A minibinder and its mutants against a DksA/TraR zinc finger protein

The starting design was an 80-residue minibinder that lay with its second helix across the target, a zinc finger DksA/TraR C4-type domain-containing protein from the Parcubacteria group. All structures and binding outcomes here came from computation, not experiment.

Target sequence: MKKETAQQLKKQLEEKKGKIEKELETIAQKDPKFKGDYDTRYPDFGTHQSPDESALEVSAYESTLSIEYALEIRLQEINTALEKIKKGNYGKCEKCGKPIDEKRLMAMPEAKTCAKCQKIK

Starting design: SALEAMIARHAAAAEGGFGLEDLRRASINETQDIIIEARERIDEAERTGSATPEFMREQRRIMREAREMMERVIRYFAQQ

Folding the sequences together gives this model.
Amino acid sequence: MKKETAQQLKKQLEEKKGKIEKELETIAQKDPKFKGDYDTRYPDFGTHQSPDESALEVSAYESTLSIEYALEIRLQEINTALEKIKKGNYGKCEKCGKPIDEKRLMAMPEAKTCAKCQKIK
Amino acid sequence: SALEAMIARHAAAAEGGFGLEDLRRASINETQDIIIEARERIDEAERTGSATPEFMREQRRIMREAREMMERVIRYFAQQ
């Protein structure tokens, strides 16, 4: 892979990293566990919840966890890609060791496997 | 559906180089980017004093719909 392409992707990864970190901080500030401004309350999980009300409250809570979890996974993948760029082994497939196509990395800079190895899953 | 159209766009952009996990990841990433970009528009509008109630309602709608789409993406690929 060309060094100019790796530097372009590094810049894109760093920009996205900063944006994701800011969003995670915003979520943490609004979560009642960390701050009191998440519309002020966890859903009530008391013993008298109706099934319909309980399902709605659990779904909303699970959606928040899923969003935060997905952002944390994406951040971890970005950090891994940035470390590979720093070490000089960015763009190598983790399964076969061959170069990952530049087009694939431009579409998904955090890709860890080449298209061939990804398809056999 | 909007979900299927989004997945098809990612599949087309990758020219067949994406497997199911790549499509899941790209779709989730798109919904996250929509939320982040709406947040940035809110921050800029507040910073410049240009936010109207109508603007704020629209950005909150965009963020809510993107969160709902992310949940749909997660559920869709969990069933594959």
């Amino acid at each position: 892979m060309k060094k100019e392409t790796a530097q372009q992707l590094k810049k894109q990864l760093e920009e996205k990293k900063g944006k994701i970190e800011k969003e995670l901080e915003t979520i943490a500030q609004k979560d009642p566990k960390f701050k009191g401004d998440y519309d002020t309350r966890y859903p009530d999980f008391g013993t008298h919840q109706s099934p319909d009300e309980s399902a709605l409250e659990v779904s909303a809570y699970e959606s928040t966890l899923s969003i935060e979890y997905a952002l944390e996974i994406r951040l971890q993948e970005i950090n891994t890609a940035l470390e590979k760029i720093k070490k000089g082994n960015y763009g190598k497939c983790e399964k076969c060791g061959k170069p990952i196509d530049e087009k694939r990395l431009m579409a998904m800079p955090e890709a860890k496997t080449c298209a061939k190895c990804q398809k056999i899953k | 559906s909007a979900l299927e159209a989004m997945i098809a766009r990612h599949a087309a952009a990758a020219e067949g180089g994406f497997g199911l996990e790549d499509l899941r990841r790209a779709s989730i990433n798109e919904t996250q980017d929509i939320i982040i970009e709406a947040r940035e528009r809110i921050d800029e509008a507040e910073r410049t004093g240009s936010a109207t109630p109508e603007f704020m309602r629209e950005q909150r709608r965009i963020m809510r719909e993107a969160r709902e789409m992310m949940e749909r993406v997660i559920r869709y690929f969990a069933q594959q």

Along that helix, binder Asp22, Arg25, Asp33, Arg39, Glu40 and Asp43 formed salt bridges, Asn29 and Gln32 made hydrogen bonds, and Ile36 rested against target Lys19, Ile20 and Glu23. The preceding binder loop, from Glu15 to Phe18, met target Lys103, Arg104, Met108 and Lys119, while the third helix reached target Ser63 and Ile67. Each mutant was built on and compared with the template, meaning the best design up to that point.

1. G17I replaced a binder loop glycine that made a backbone hydrogen bond to target Arg104. Predicted affinity was about the same, and the change was not kept. Ile17 retained the bond and also lay against target Lys103 and Arg104, so nonpolar contact alone seemed to add little here.

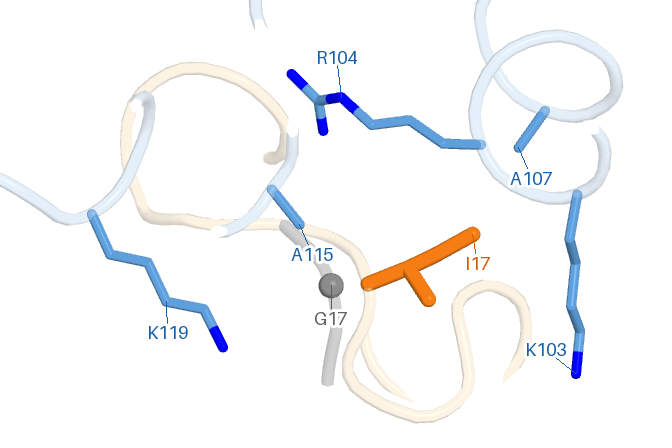
G17I beside target Lys103 and Arg104, with the old side chain gray, the new one orange and target residues blue. Throughout, dashed lines are the polar contacts of just the one model drawn; only those that persist from model to model count as bonds in the text.

2. G19A added a methyl group in the same loop, where the glycine only grazed target Gln118. The modelled interface deteriorated. Ala19 made fuller contact with Gln118, so the cost may have come from restricting a backbone that needed glycine's flexibility.

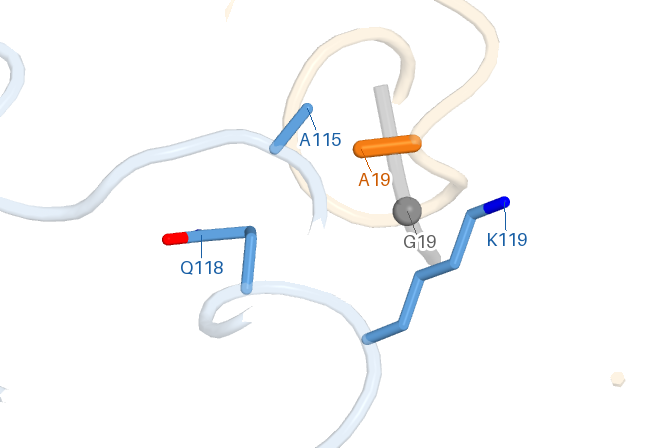
G19A with target Ala115, Gln118 and Lys119.

3. E71S shortened a third-helix glutamate that touched and hydrogen bonded to target Ser63. Predicted binding was essentially unchanged, and the template stayed. Ser71 had no lasting contact with the target, suggesting that the original bond contributed little.

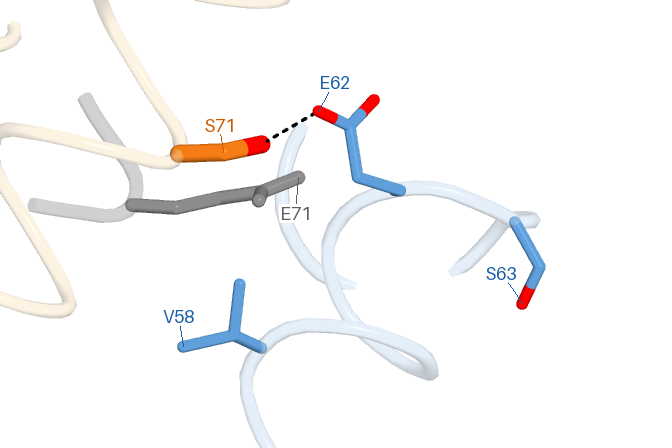
E71S near target Val58, Glu62 and Ser63.

4. D22K/Q32M altered the second helix. Binder Asp22 had paired with target Arg104 and touched Gln118, while binder Gln32 had met target Leu71 and hydrogen bonded to Arg74 and the Ala70 backbone. Predicted affinity was far lower. The mutant could not be placed reliably on the target. Charge repulsion at Arg104 and the loss of glutamine's hydrogen bonds were both plausible causes.

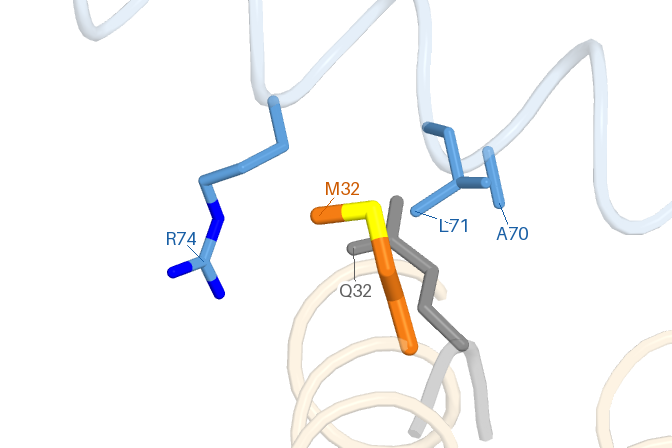
Q32M with target Ala70, Leu71 and Arg74.

5. A26E/D33F changed two second-helix residues: Ala26, which brushed target Met108, and Asp33, which bridged target Lys16 and Arg74. The pair was predicted to impair binding severely, and no dependable bound arrangement emerged. Phenylalanine could not supply a negative charge between those basic residues, although the new glutamate may also have been harmful.

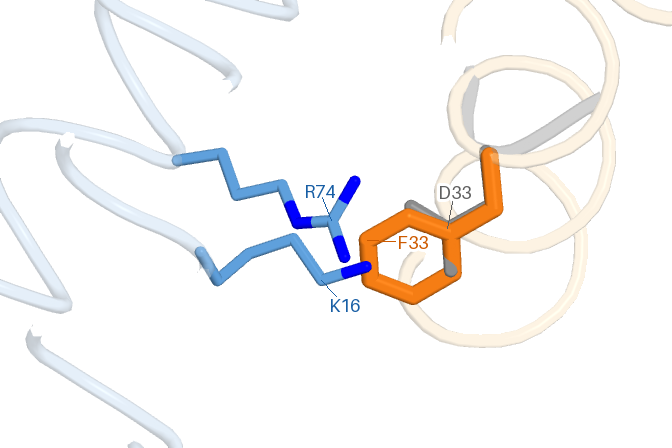
D33F laid onto the template's pose, with target Lys16 and Arg74.

6. F18V put a small branched side chain in the binder loop, where phenylalanine had rested on target Met108. Predicted affinity was lower. Val18 only skimmed target Lys119, the binder moved, and its Ile36 lost contact with target Ile20. Valine was probably too short to reach the methionine and steady the loop.

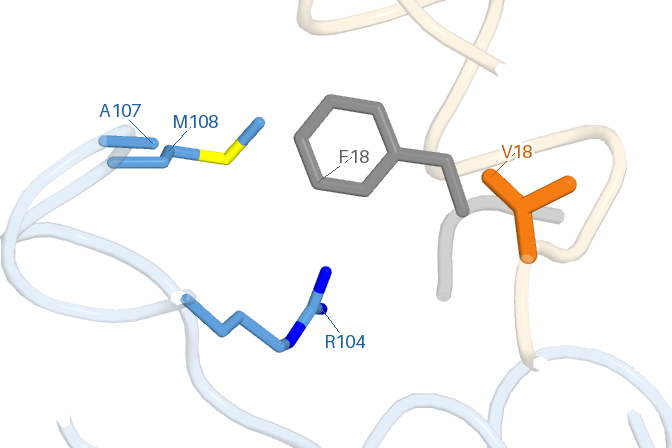
F18V near target Arg104, Ala107 and Met108.

7. R25K/D43W changed opposite ends of the second helix. Binder Arg25 had paired with target Glu77 and touched Met108, and binder Asp43 had paired with target Lys22. The modelled interface improved, and this mutant became the template. Lys25 preserved the arginine's contacts, whereas Trp43 lay against target Lys22 and Phe34. Binder Arg39 and Ile42 also reached that phenylalanine, and binder Glu46 met target Lys33. The broad indole ring may have extended the interface, but neither change was tested alone.

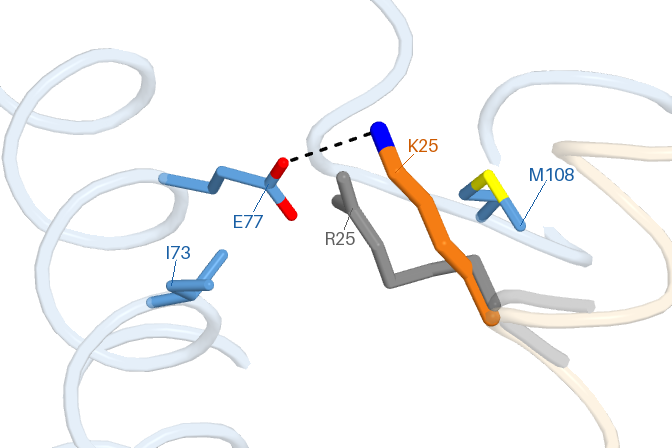
R25K with target Ile73, Glu77 and Met108.

8. G17Q returned to the loop glycine with the backbone hydrogen bond to target Arg104. Predicted affinity was higher, and the change joined the template. Gln17 kept the bond and contacted target Asp101, Lys103 and Arg104. Binder Glu15 picked up contact with target Lys103, and binder Asn29 a backbone hydrogen bond to target Arg74, while links from binder Asp22 to target Gln118 and binder Glu46 to target Lys33 lapsed. Since isoleucine had made no difference, glutamine's reach and polar tip probably suited this charged patch better.

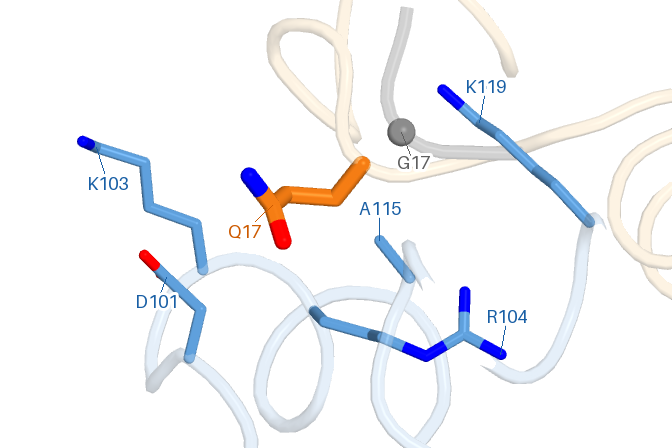
G17Q among target Asp101, Lys103 and Arg104.

9. I35L/R60V replaced second-helix Ile35, in marginal contact with target Glu23, and third-helix Arg60, which leaned on target Asp37. The modelled interface deteriorated sharply. Leu35 made only glancing contact with target Glu23, Tyr38 and Ile67, and Val60 made none that persisted. These small differences did not explain so large an effect, though valine's low helix propensity may have contributed.

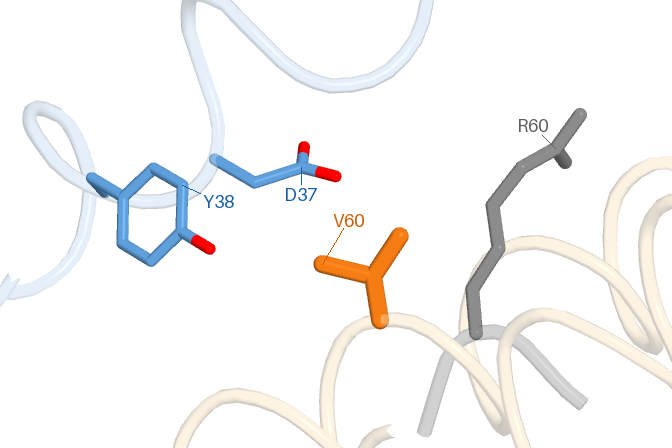
R60V beside target Asp37 and Tyr38.

10. E71Q removed the charge from third-helix Glu71, by then scarcely in contact with target Ser63. Predicted affinity held roughly level, and the template was retained. Gln71 made no consistent contact, which, like the serine result, suggested a peripheral position.

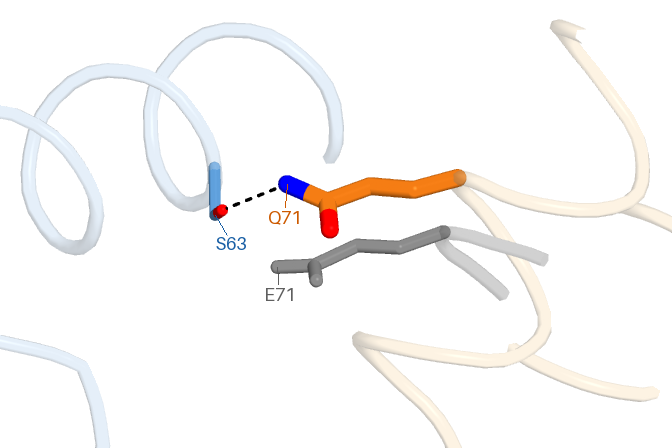
E71Q with target Ser63.

11. F18L substituted leucine for the loop phenylalanine that covered target Ala107 and Met108. It was predicted to impair binding greatly. Leu18 still touched both residues, but the binder settled differently. Its Ala12 and Asp22 gained contact with target Lys103 and Met108, respectively, while its Gln17 left Lys103 and its Asn29 lost a hydrogen bond to target Glu110. As with valine, the size and flatness of the ring appeared to matter for positioning the binder.

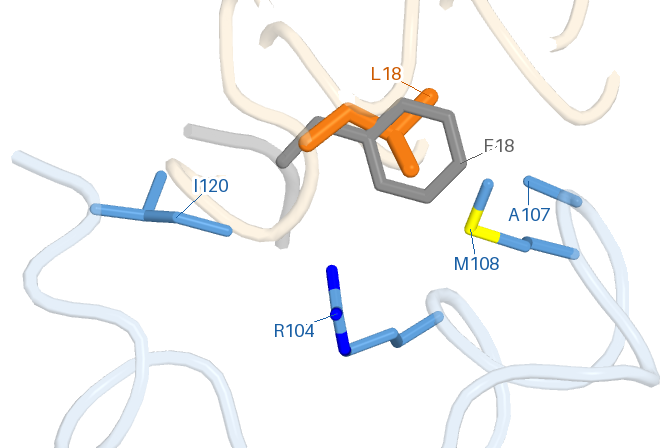
F18L near target Arg104, Ala107, Met108 and Ile120.

12. D22L/W43E replaced second-helix Asp22, the partner of target Arg104, and Trp43, which then lay over target Lys22 and Thr26. The mutant had lower predicted affinity. Leu22 contacted target Arg104 and Met108, and Glu43 formed a salt bridge with target Lys22. The binder shifted, and its Asn29 lost the backbone bond to target Arg74. The missing charge pair, the missing ring or both could have been responsible.

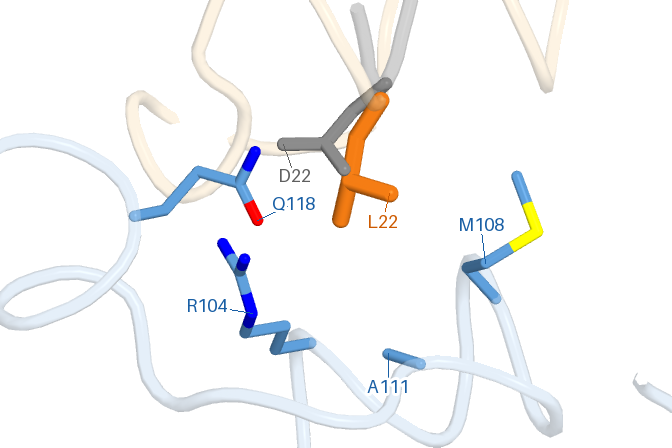
D22L with target Arg104, Met108, Ala111 and Gln118.

13. F18M/N29Y changed the loop residue over target Ala107 and Met108 together with second-helix Asn29, which lay against target Arg74 and hydrogen bonded to it and to Glu110. Predicted affinity fell steeply. Met18 kept the same neighbours, and Tyr29 held on to Arg74 but bonded to target Glu77 in place of Glu110. Given the earlier results at position 18, losing the ring may have been enough, leaving the tyrosine's share uncertain.

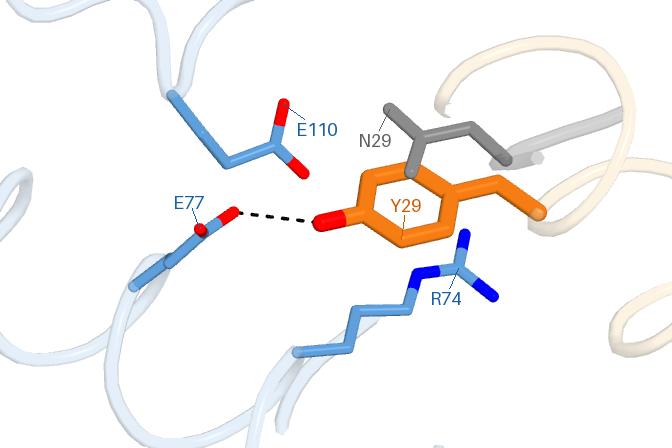
N29Y beside target Arg74, Glu77 and Glu110.

14. G16W/Q17D altered adjacent loop residues: Gly16, lightly touching target Lys119, and Gln17, set against target Asp101, Lys103 and Arg104. The modelled interface deteriorated markedly. Trp16 met target Lys103, while Asp17 paired with target Lys119 and gave up the backbone bond to Arg104. In the displaced binder, Phe18 left target Met108 and Asn29 lost its backbone bond to target Arg74. The new contacts apparently drew the loop out of a more favorable position.

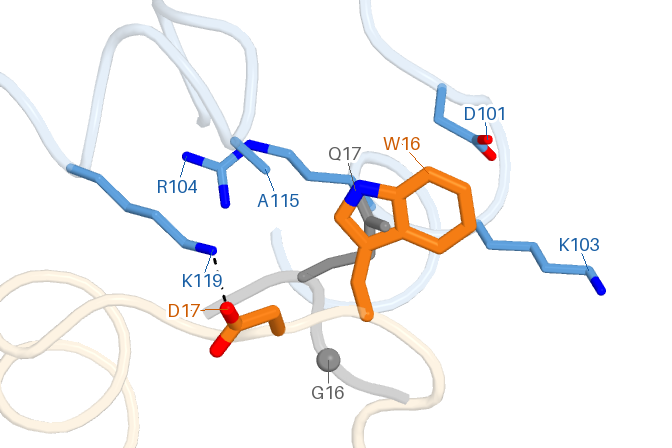
G16W/Q17D with target Asp101, Lys103, Arg104 and Lys119.

15. E15H/D33P replaced loop Glu15, which touched target Lys103, and second-helix Asp33, salt-bridged to target Lys16 and Arg74. A large drop in predicted affinity followed, and the binder's placement was too uncertain to assign contacts. Proline removed the charge and probably distorted the helix, although an effect of histidine could not be excluded.

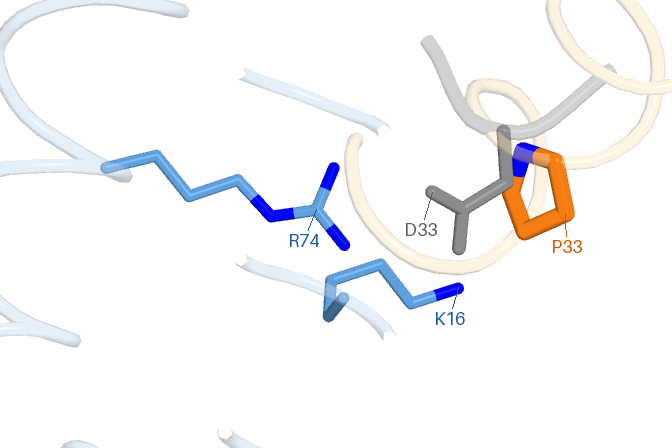
D33P laid onto the template's pose, near target Lys16 and Arg74.

16. I34R/M70F changed second-helix Ile34, which had no stable target contact, and third-helix Met70, which rested on target Ile67. Together they were predicted to improve binding, and both entered the template. Arg34 likewise found no steady partner, while Phe70 spread across target Leu65, Ser66 and Ile67. Binder Gln32 gained contact with Ile67 and a hydrogen bond to its backbone, and binder Arg67 paired with target Glu68. The ring plausibly covered this largely nonpolar patch more fully, but an indirect contribution from Arg34 remained possible.

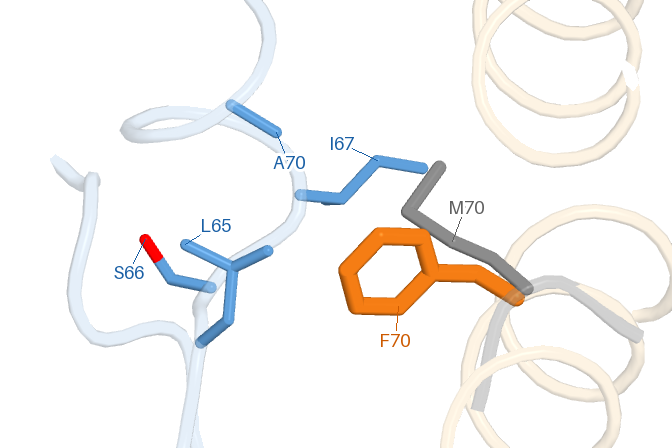
M70F with target Leu65, Ser66, Ile67 and Ala70.

17. A26E/D33Y revisited second-helix Ala26, at the edge of target Met108, and Asp33, between target Lys16 and Arg74. Predicted affinity was much lower, with no trustworthy model of the complex. Tyrosine's hydroxyl was presumably no substitute for a carboxylate, though its effect could not be separated from that of A26E.

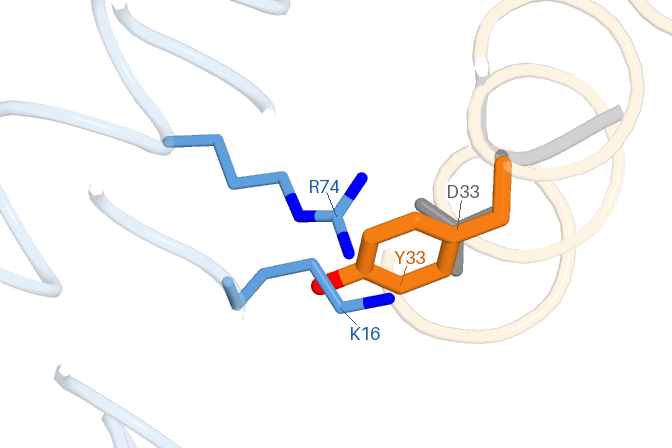
D33Y laid onto the template's pose, beside target Lys16 and Arg74.

The best design overall was mutant 16, which carried G17Q/R25K/I34R/D43W/M70F relative to the start. Its predicted binding was far better than the starting design's, and its interface was modelled with confidence.

Final design: SALEAMIARHAAAAEGQFGLEDLRKASINETQDRIIEARERIWEAERTGSATPEFMREQRRIMREAREMFERVIRYFAQQ

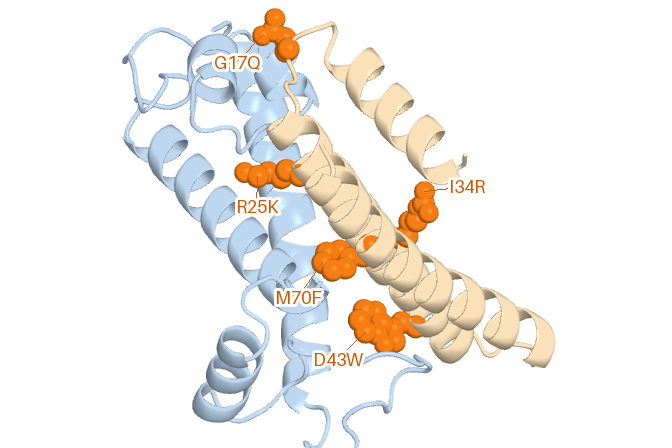
The whole final complex, with the target pale blue, the binder pale orange and side chains that differ from the start as orange spheres.

Taken together, the predictions favored a central helix that matched the target's charges. Binder Asp22 faced target Arg104, binder Asp33 faced Lys16 and Arg74, and a basic residue at binder position 25 faced Glu77. The amides of binder Asn29 and Gln32 supplied hydrogen bonds around target Arg74. Binder Ile36, Arg39 and Glu40 stayed against the target helix bearing Lys19 and Glu23, but were never varied.

Around that polar core, the favored designs had aromatic side chains. The evidence was clearest for binder Phe18 over target Ala107 and Met108, since binder Trp43, over target Lys22 and Thr26, and binder Phe70, over target Leu65 to Ile67, each arrived with a second change. In the binder loop, glutamine was preferred at position 17 and glycine at 19, whereas position 71 in the third helix tolerated both substitutions.

The predictions argued against replacing Phe18 with an aliphatic residue or enlarging Gly19. They also disfavored G16W/Q17D, I35L/R60V and every mutant that gave up binder Asp22, Asn29, Gln32 or Asp33, although those warnings all rested on paired changes.